The target is a septum formation initiator family protein, or possibly one domain of it.

Target sequence: MSSEVTQADIEALGQQLGRVPRGVVAIAARCVCGRPAVVQTAPRLDDGSPFPTTFYLTLPGAVYGCSALEATHYMDELNQRLAEDEQLAAAYAQAHQAYLAEREKLGHVDEIAGISAGGMPTRVKCLHALVGHSLAAGAGVNPIGDIAIETMRERGLWDKQVCNCKDGK

The starting binder is a 64-residue minibinder: MTIEEFILKKINVKSFTLLKESEDPFGKPMYTVASGKKRYLRYYDQSGKREVYELNPTEADLPN

Folding the sequences together gives this model.
Amino acid sequence: MSSEVTQADIEALGQQLGRVPRGVVAIAARCVCGRPAVVQTAPRLDDGSPFPTTFYLTLPGAVYGCSALEATHYMDELNQRLAEDEQLAAAYAQAHQAYLAEREKLGHVDEIAGISAGGMPTRVKCLHALVGHSLAAGAGVNPIGDIAIETMRERGLWDKQVCNCKDGK
Amino acid sequence: MTIEEFILKKINVKSFTLLKESEDPFGKPMYTVASGKKRYLRYYDQSGKREVYELNPTEADLPN
Repeated sequence: MSSEVTQADIEALGQQLGRVPRGVVAIAARCVCGRPAVVQTAPRLDDGSPFPTTFYLTLPGAVYGCSALEATHYMDELNQRLAEDEQLAAAYAQAHQAYLAEREKLGHVDEIAGISAGGMPTRVKCLHALVGHSLAAGAGVNPIGDIAIETMRERGLWDKQVCNCKDGK
Repeated sequence: MTIEEFILKKINVKSFTLLKESEDPFGKPMYTVASGKKRYLRYYDQSGKREVYELNPTEADLPN
């Protein structure tokens, strides 16, 4: 569930990212402790540039978990599953459409209409984008993001129900 | 590999014109380039990988 950005959120984002981000219009997901986990960004930047990414993962533990999975053969495994499982591929294409619909709520940007993120609708290219989408939209919307979240929990890389923010995570 | 070499390879063209340099909301560089009638946005995804998208045409790309 998205919420307005408070001053405390801005300070937390500065710590999480190493700088205060621009173009953040909402907090789209939070750690159990309330710190930002996913931010929602504007599709048209102040300088007029289009920006396709709408949900950006900021929680350091989740970022680490995604990077750790990407450093293995996990990405190849996910892309193989998409190629072999028609139901998964159809659900992933629906995730792509859901992503586009959420971005359209912020404003229509002709240049990027039909372009989502993370490799959707046919490839897995960036787990951070897909996990960010799953955290923002809730389970059952982005099947690859959902699978990655469960895998991170199973492997002890990151658990969305556990706060590690006091450890700088 | 240089930015020019990466873009040329990724969009499979012999040359491009740089239209704009900018930053994304998180301070990472973005480039808008043109090759022929097509425009492309190059930026970093959150994995830190460079990506290039072909942008949809706008009225600025159409005759008259």

The site on the target includes a largely hydrophobic patch formed by Leu17, Pro21, Val39, Thr41, Leu45, Phe51 and Tyr56. It extends to Leu57, Cys126 and His128, and to loops carrying the acidic Asp47 and Glu111. All structures and binding effects described here, however plausible, are computed rather than measured.

Each variant is made from, and compared with, the template: the best design so far, initially the starting binder.

## Variant 1: positions 26 and 56

The binder substitutions are phenylalanine 26 to leucine and asparagine 56 to histidine, both in loops. Phe26 lies against target Leu17, Pro21, Val39, Thr41, Phe51 and Tyr56, while Asn56 hydrogen-bonds to the target backbone at Asp110, Glu111 and Ala113. When the pair enters the template, predicted binding is weakened.

Leu26 no longer reaches Val39, Thr41 or Phe51, and His56 gains packing but loses the bond to Asp110. Leucine may be too small for this patch, though either substitution could be responsible.

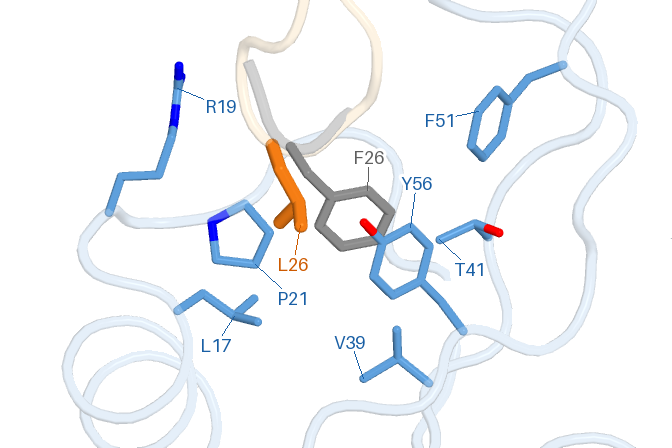
Phenylalanine 26 to leucine, with the old side chain gray, the new one orange, and target residues including Leu17, Phe51 and Tyr56 blue. Here and below, any dashes link polar atoms that lie close in one sampled model; the text follows the consensus of the predictions, so the two can differ.

## Variant 2: positions 24 and 46

This variant changes aspartate 24 to phenylalanine and glutamine 46 to isoleucine. Asp24, in the first strand, touches target Phe51. The loop residue Gln46 contacts target Tyr56, Leu57 and His128 and hydrogen-bonds to the Leu57 backbone. Affinity is estimated to be far lower than the template's.

Both new residues find additional hydrophobic partners, but isoleucine's side chain cannot make the Leu57 bond, which may explain part of the loss.

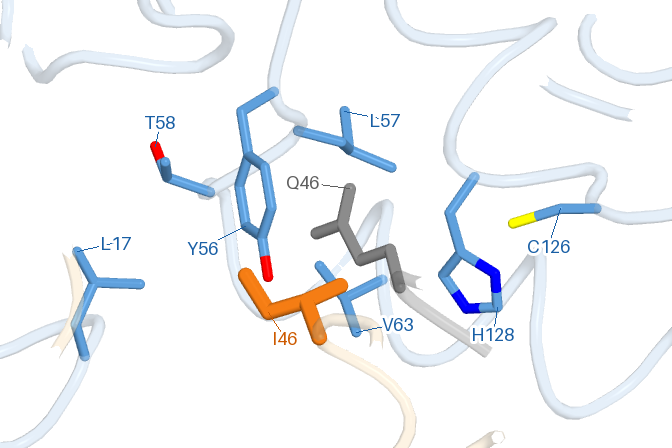
Glutamine 46 to isoleucine, with target Tyr56, Leu57, Val63 and His128.

## Variant 3: positions 46 and 56

Two amides that bond to the target backbone become acids: glutamine 46 to aspartate and asparagine 56 to aspartate. The substitutions are predicted to compromise affinity.

Asp46 holds no lasting contact, and Asp56 only grazes target Glu111 and Ile115. A carboxylate lacks the amide's hydrogen-bond donor, and at position 56 it is probably also repelled by the target's acidic loop.

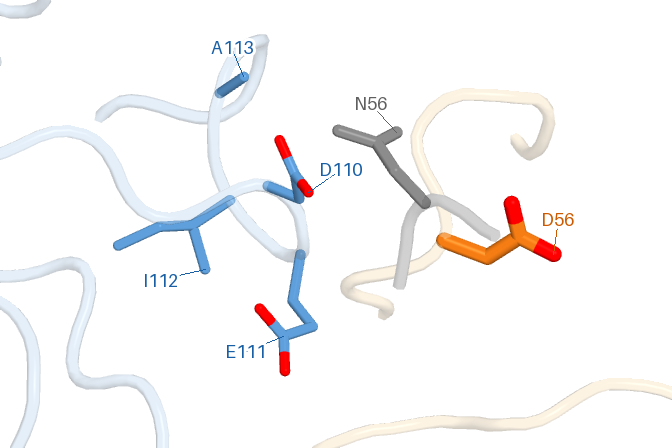
Asparagine 56 to aspartate, with target Asp110 through Ala113.

## Variant 4: positions 24 and 39

Aspartate 24 to histidine, beside target Phe51, is paired with arginine 39 to threonine, at a third-strand position that just brushes target Glu111. With these in the template, modelled binding weakens.

His24 still touches Phe51, but Thr39 makes no persistent contact and binder Pro25 leaves target Thr41. These small shifts do not clearly explain the result.

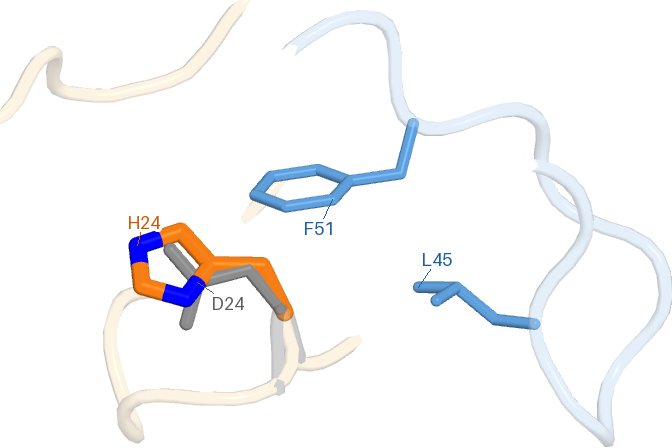
Aspartate 24 to histidine, with target Leu45 and Phe51.

## Variant 5: positions 26 and 41

Phenylalanine 26 to valine alters the residue on the hydrophobic patch, and leucine 41 to proline alters a third-strand residue resting on target Pro50 and Pro52. Estimated affinity falls far below the template's.

Val26 reaches only target Leu17, Arg19 and Tyr56, and Pro41 loses both contacts. Lacking a backbone NH, proline may also disturb the binder's sheet.

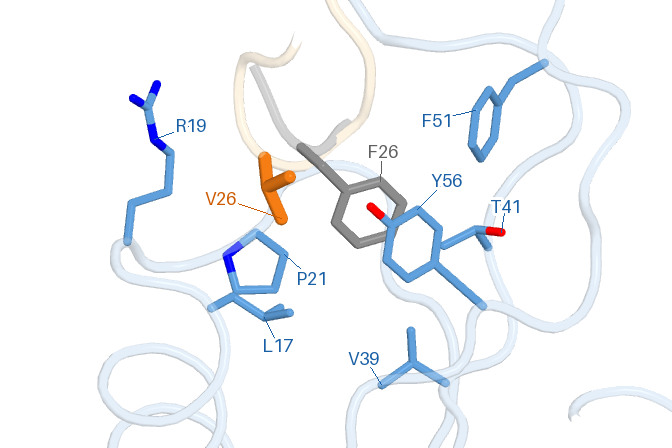
Phenylalanine 26 to valine, with target Leu17, Arg19, Phe51 and Tyr56.

## Variant 6: positions 46 and 53

Glutamine 46 to aspartate, at the bond to target Leu57, now accompanies tyrosine 53 to aspartate. Tyr53, in the fourth strand, lies against target Pro52 and Ile115. The pair compromises computed affinity.

Asp46 gives up the glutamine's contacts, and Asp53 keeps only Pro52. Losing the amide is again a plausible cause, although the lost packing may contribute.

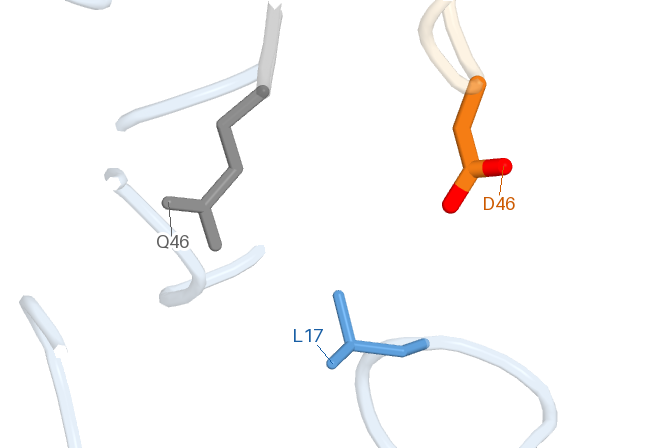
Glutamine 46 to aspartate near target Leu17, with the old binder laid onto the new pose.

## Variant 7: positions 46 and 53

The same positions take different substitutions: glutamine 46 to asparagine, beside target Leu57, and tyrosine 53 to glutamate, beside target Pro52 and Ile115. When they are introduced, predicted binding improves, and this variant becomes the template.

Asn46 keeps the Leu57 backbone bond and fits against target Tyr56, His128 and Ala129, while Glu53 retains Ile115. Binder Lys28 gains a hydrogen bond to target Tyr56 and binder Lys49 a salt bridge to target Glu70, although binder Ser47 loses its bonds to Glu70 and His128. The shorter amide may fit more snugly, but neither substitution can be credited alone.

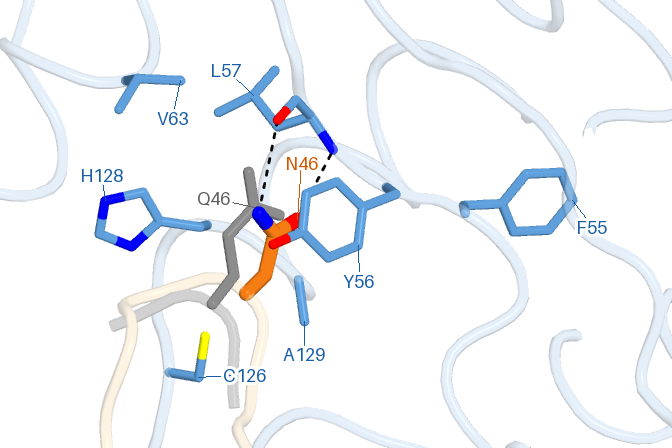
Glutamine 46 to asparagine, with target Tyr56, Leu57, His128 and Ala129.

## Variant 8: positions 22 and 46

The substitutions are serine 22 to threonine and asparagine 46 to aspartate. Ser22, in the first strand, hydrogen-bonds to target Ser49, and Asn46 to target Leu57. Affinity is estimated to be lower than that of the new template.

Thr22 switches to target Asp47. Asp46 loses target Ala129 but here keeps a Leu57 bond, so loss of that bond cannot explain every result with aspartate. Its charge may suit this site poorly.

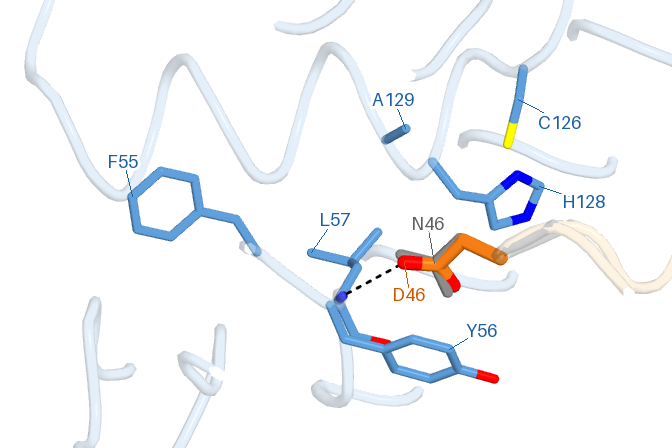
Asparagine 46 to aspartate, with target Tyr56, Leu57, His128 and Ala129.

## Variant 9: positions 30 and 39

Methionine 30 to arginine is combined with arginine 39 to lysine. Met30, in the second strand, rests on target Phe51, while Arg39 skims target Glu111. The pair is predicted to compromise affinity severely.

No reliable bound arrangement emerges. Since the lysine is a conservative change, the likelier cause is the new charge at position 30, facing a hydrophobic surface.

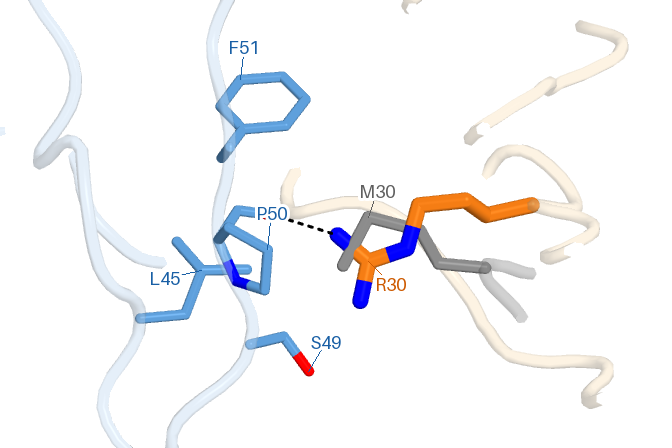
Methionine 30 to arginine, with target Leu45, Ser49, Pro50 and Phe51.

## Variant 10: positions 25 and 46

Here the changes are proline 25 to tryptophan and asparagine 46 to tryptophan. The loop residue Pro25 sits against target Thr41, Leu45 and Phe51, with a backbone bond to target Arg22. Asn46 bonds to target Leu57. With both tryptophans in the template, modelled binding is greatly weakened.

Trp25 spreads onto target Gly23, Ala42 and Arg44, while Trp46 keeps the Leu57 bond but leaves target His128 and Ala129. A wider footprint need not help, perhaps because proline's rigidity shapes the loop.

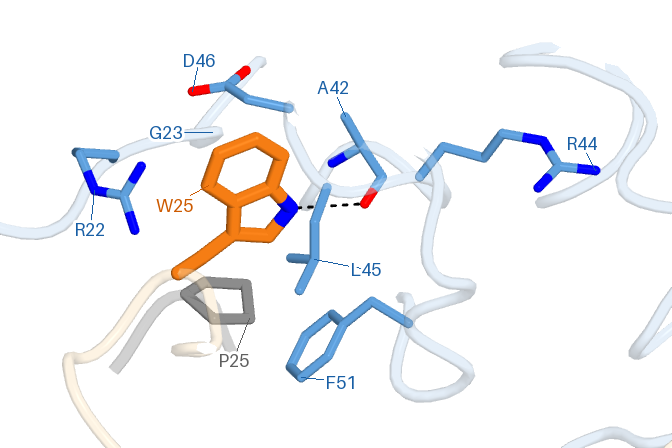
Proline 25 to tryptophan, with target Arg22, Ala42, Leu45 and Phe51.

## Variant 11: positions 41 and 45

The third strand receives leucine 41 to methionine and aspartate 45 to glutamate. Leu41 contacts target Pro50 and Pro52, and Asp45 contacts target Cys126. The variant's estimated affinity is far lower than the template's.

Neither replacement keeps those contacts, and binder Lys20 loses its bonds to target Asp47. Both substitutions preserve chemical character, so length and shape probably matter.

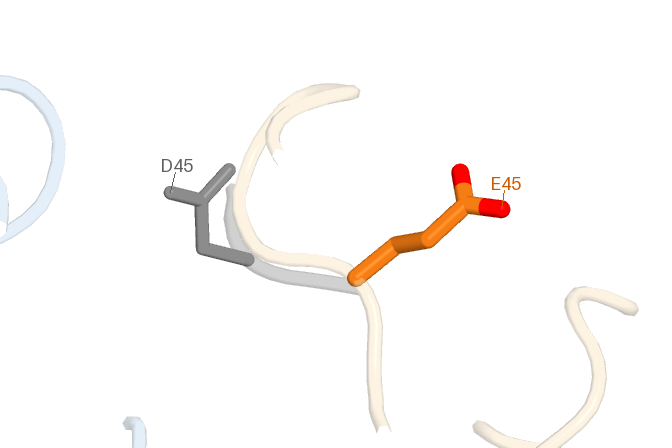
Aspartate 45 to glutamate, with the old binder laid onto the new pose and no target residue near enough to draw.

## Variant 12: positions 25 and 39

Proline 25 to tyrosine replaces the ring lying against target Thr41, Leu45 and Phe51, and arginine 39 to isoleucine replaces a glancing contact with target Glu111. Together they sharply compromise predicted affinity.

Tyr25 adds bonds to the target backbone, but binder Ser22 and Lys28 lose their hydrogen bonds, and Ile39 has no stable partner. As with tryptophan, a bulky ring at position 25 may unsettle the surrounding interface.

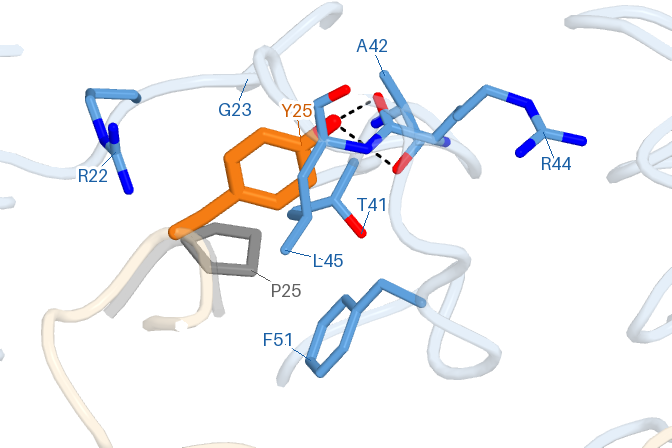
Proline 25 to tyrosine, with target Arg22, Ala42, Arg44 and Leu45.

## Variant 13: positions 24 and 30

Aspartate 24 to leucine and methionine 30 to arginine change two residues that touch target Phe51. When both are introduced, binding is expected to be much weaker.

The binder cannot be placed on the target with confidence. The same happens in variant 9, which casts further suspicion on Arg30 without isolating it.

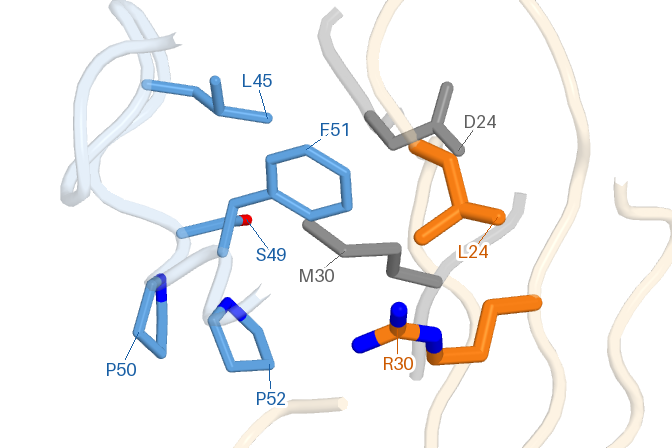
Methionine 30 to arginine and aspartate 24 to leucine, with target Leu45, Pro50 and Phe51.

## Variant 14: positions 30 and 55

Methionine 30 to phenylalanine, facing target Phe51, comes with leucine 55 to valine, in a loop against target Glu111. Affinity is estimated to lie far below the template's.

The modelled complex is again too uncertain for contacts to be read. Hydrophobicity alone may not suffice at position 30, where methionine can bend as a ring cannot, but Val55 could also be responsible.

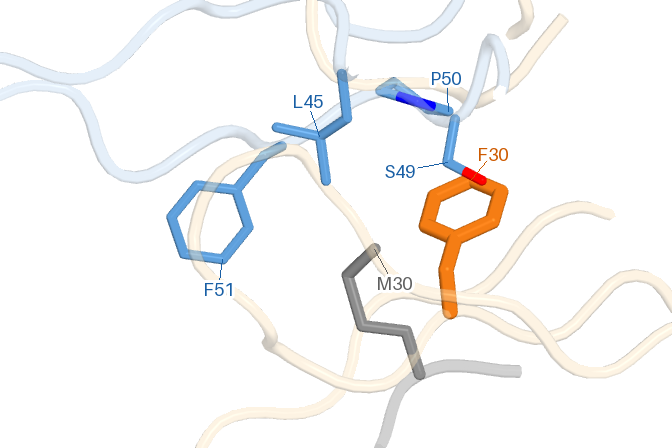
Methionine 30 to phenylalanine near target Leu45 and Phe51, with the variant laid onto the earlier design's pose.

## Variant 15: positions 24 and 43

The substitutions are aspartate 24 to asparagine, beside target Phe51, and tyrosine 43 to leucine, in the third strand against target Pro52. They are predicted to compromise affinity heavily.

Asn24 keeps its contact, but Leu43 loses its hold and binder Phe26 slips off Phe51. The tyrosine ring may help seat the sheet on the target.

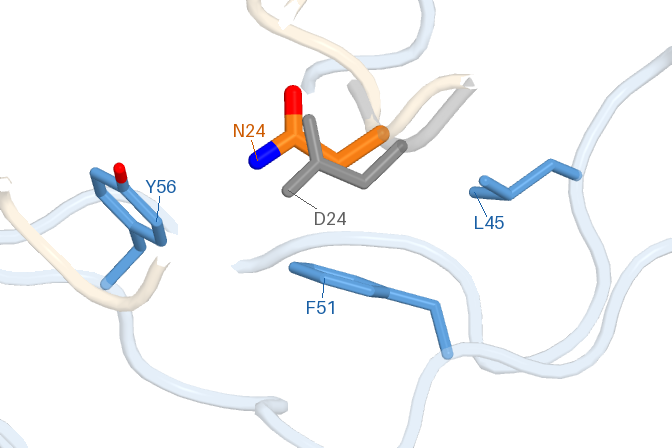
Aspartate 24 to asparagine, with target Leu45, Phe51 and Tyr56.

## Variant 16: positions 22 and 26

Serine 22 to aspartate changes a hydrogen-bond partner of target Ser49, and phenylalanine 26 to leucine changes the ring on the hydrophobic patch. Introduced into the template, they greatly weaken computed binding.

Asp22 sits near the like charge of target Asp47, and Leu26 holds only target Leu17 and Tyr56. Repulsion and reduced packing probably both contribute.

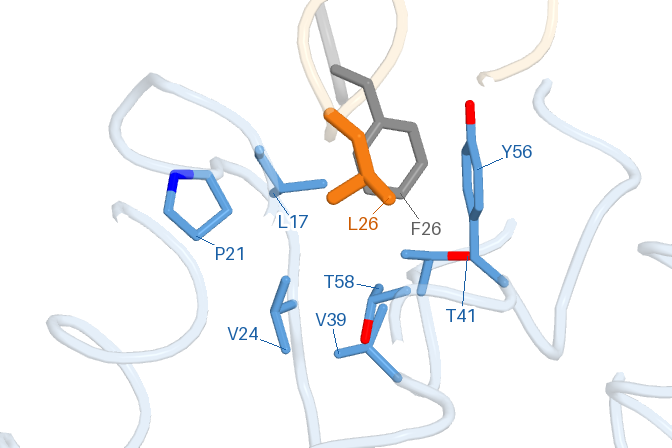
Phenylalanine 26 to leucine, with target Leu17, Pro21, Val39 and Tyr56.

## Variant 17: positions 42 and 47

This variant changes arginine 42 to phenylalanine and serine 47 to glutamine. Arg42, in the third strand, has no lasting target contact, and the loop residue Ser47 touches target His128. Affinity is estimated to be higher than the template's, and both substitutions are carried forward.

Gln47 hydrogen-bonds to the backbone of target Lys125 and lies against Cys126 and His128. Binder Met30 gains target Leu45, while binder Lys49 loses its bonds to target Glu70 and Lys125. Glutamine's longer reach is a plausible explanation, though Phe42, still without a regular target partner, may act through the binder's fold.

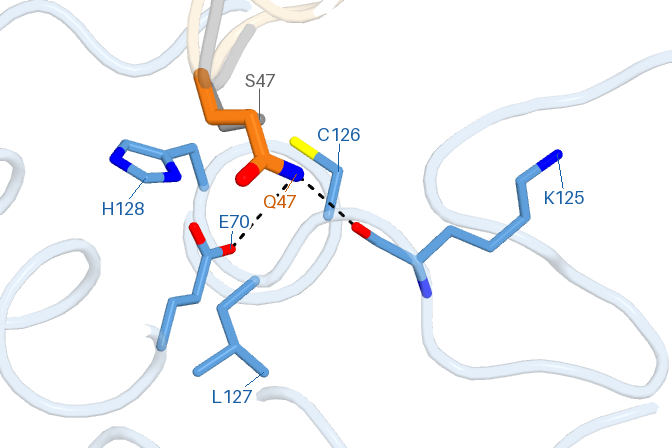
Serine 47 to glutamine, with target Glu70, Lys125, Cys126 and His128.

## Variant 18: positions 24 and 25

Aspartate 24 to asparagine and proline 25 to threonine alter neighbors that both touch target Phe51. The pair compromises predicted affinity.

Asn24 stays on Phe51. Thr25 keeps the backbone bond to target Arg22 but leaves Leu45 and Phe51, suggesting that proline's compact nonpolar ring suits this surface better.

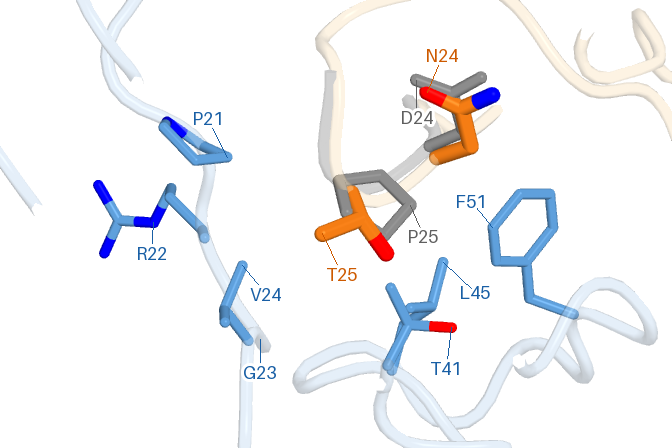
Proline 25 to threonine and aspartate 24 to asparagine, with target Arg22, Thr41, Leu45 and Phe51.

## Variant 19: positions 23 and 54

The substitutions are glutamate 23 to tryptophan, in the first strand, and glutamate 54 to leucine, in the fourth. Glu23 only brushes target Arg19 and Leu45, as Glu54 does target Ile115. When both enter the template, predicted binding is essentially unchanged, and the template is kept.

The new side chains also make only marginal contact, which probably explains the tolerance of such different chemistry.

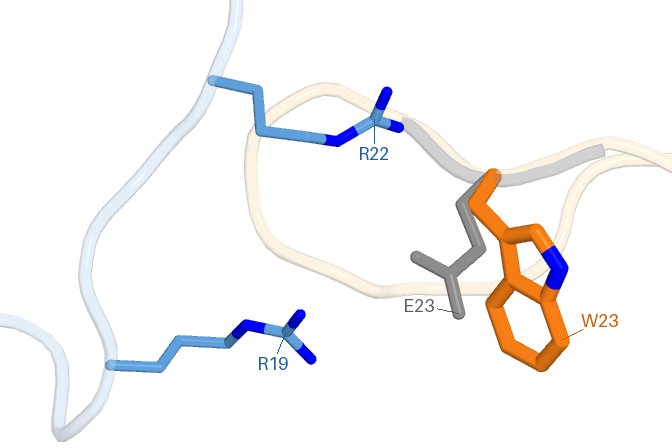
Glutamate 23 to tryptophan, with target Arg19 and Arg22.

## What the target asks of a binder

The best design overall is variant 17: MTIEEFILKKINVKSFTLLKESEDPFGKPMYTVASGKKRYLFYYDNQGKREVEELNPTEADLPN

It differs from the starting binder by Phe42, Asn46, Gln47 and Glu53. Its predicted binding is far better than at the start, and its interface is modelled with confidence.

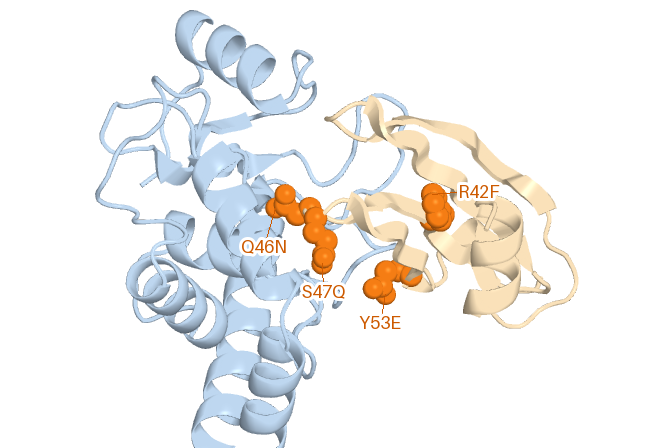
The final complex, with the target pale blue, the binder pale orange, and side chains that differ from the start as orange spheres.

Because substitutions come in pairs, preferences at single positions remain inferences. On the hydrophobic patch around target Phe51, the predictions favor a compact proline at binder position 25, an aromatic phenylalanine at 26 and a flexible, nonpolar methionine at 30. They also favor keeping binder Asp24 beside them, binder Leu41 and Tyr43 over the target's Pro50 and Pro52, and the short binder Asp45 against target Cys126.

Where the target exposes its backbone, the predictions favor neutral amides on the binder: Asn46 for target Leu57, Gln47 for target Lys125, and Asn56 for the loop around target Glu111. Binder Lys20 and Ser22 supply a positive charge and a small hydroxyl for target Asp47 and Ser49. Binder position 53 accepts glutamate, and positions 23 and 54 appear tolerant.

The predictions disfavor aspartate at binder positions 22, 46 and 56, smaller aliphatic residues at 26, arginine or phenylalanine at 30, and large aromatic rings at 25 or hydrophobic replacements at 46, even where these make new contacts.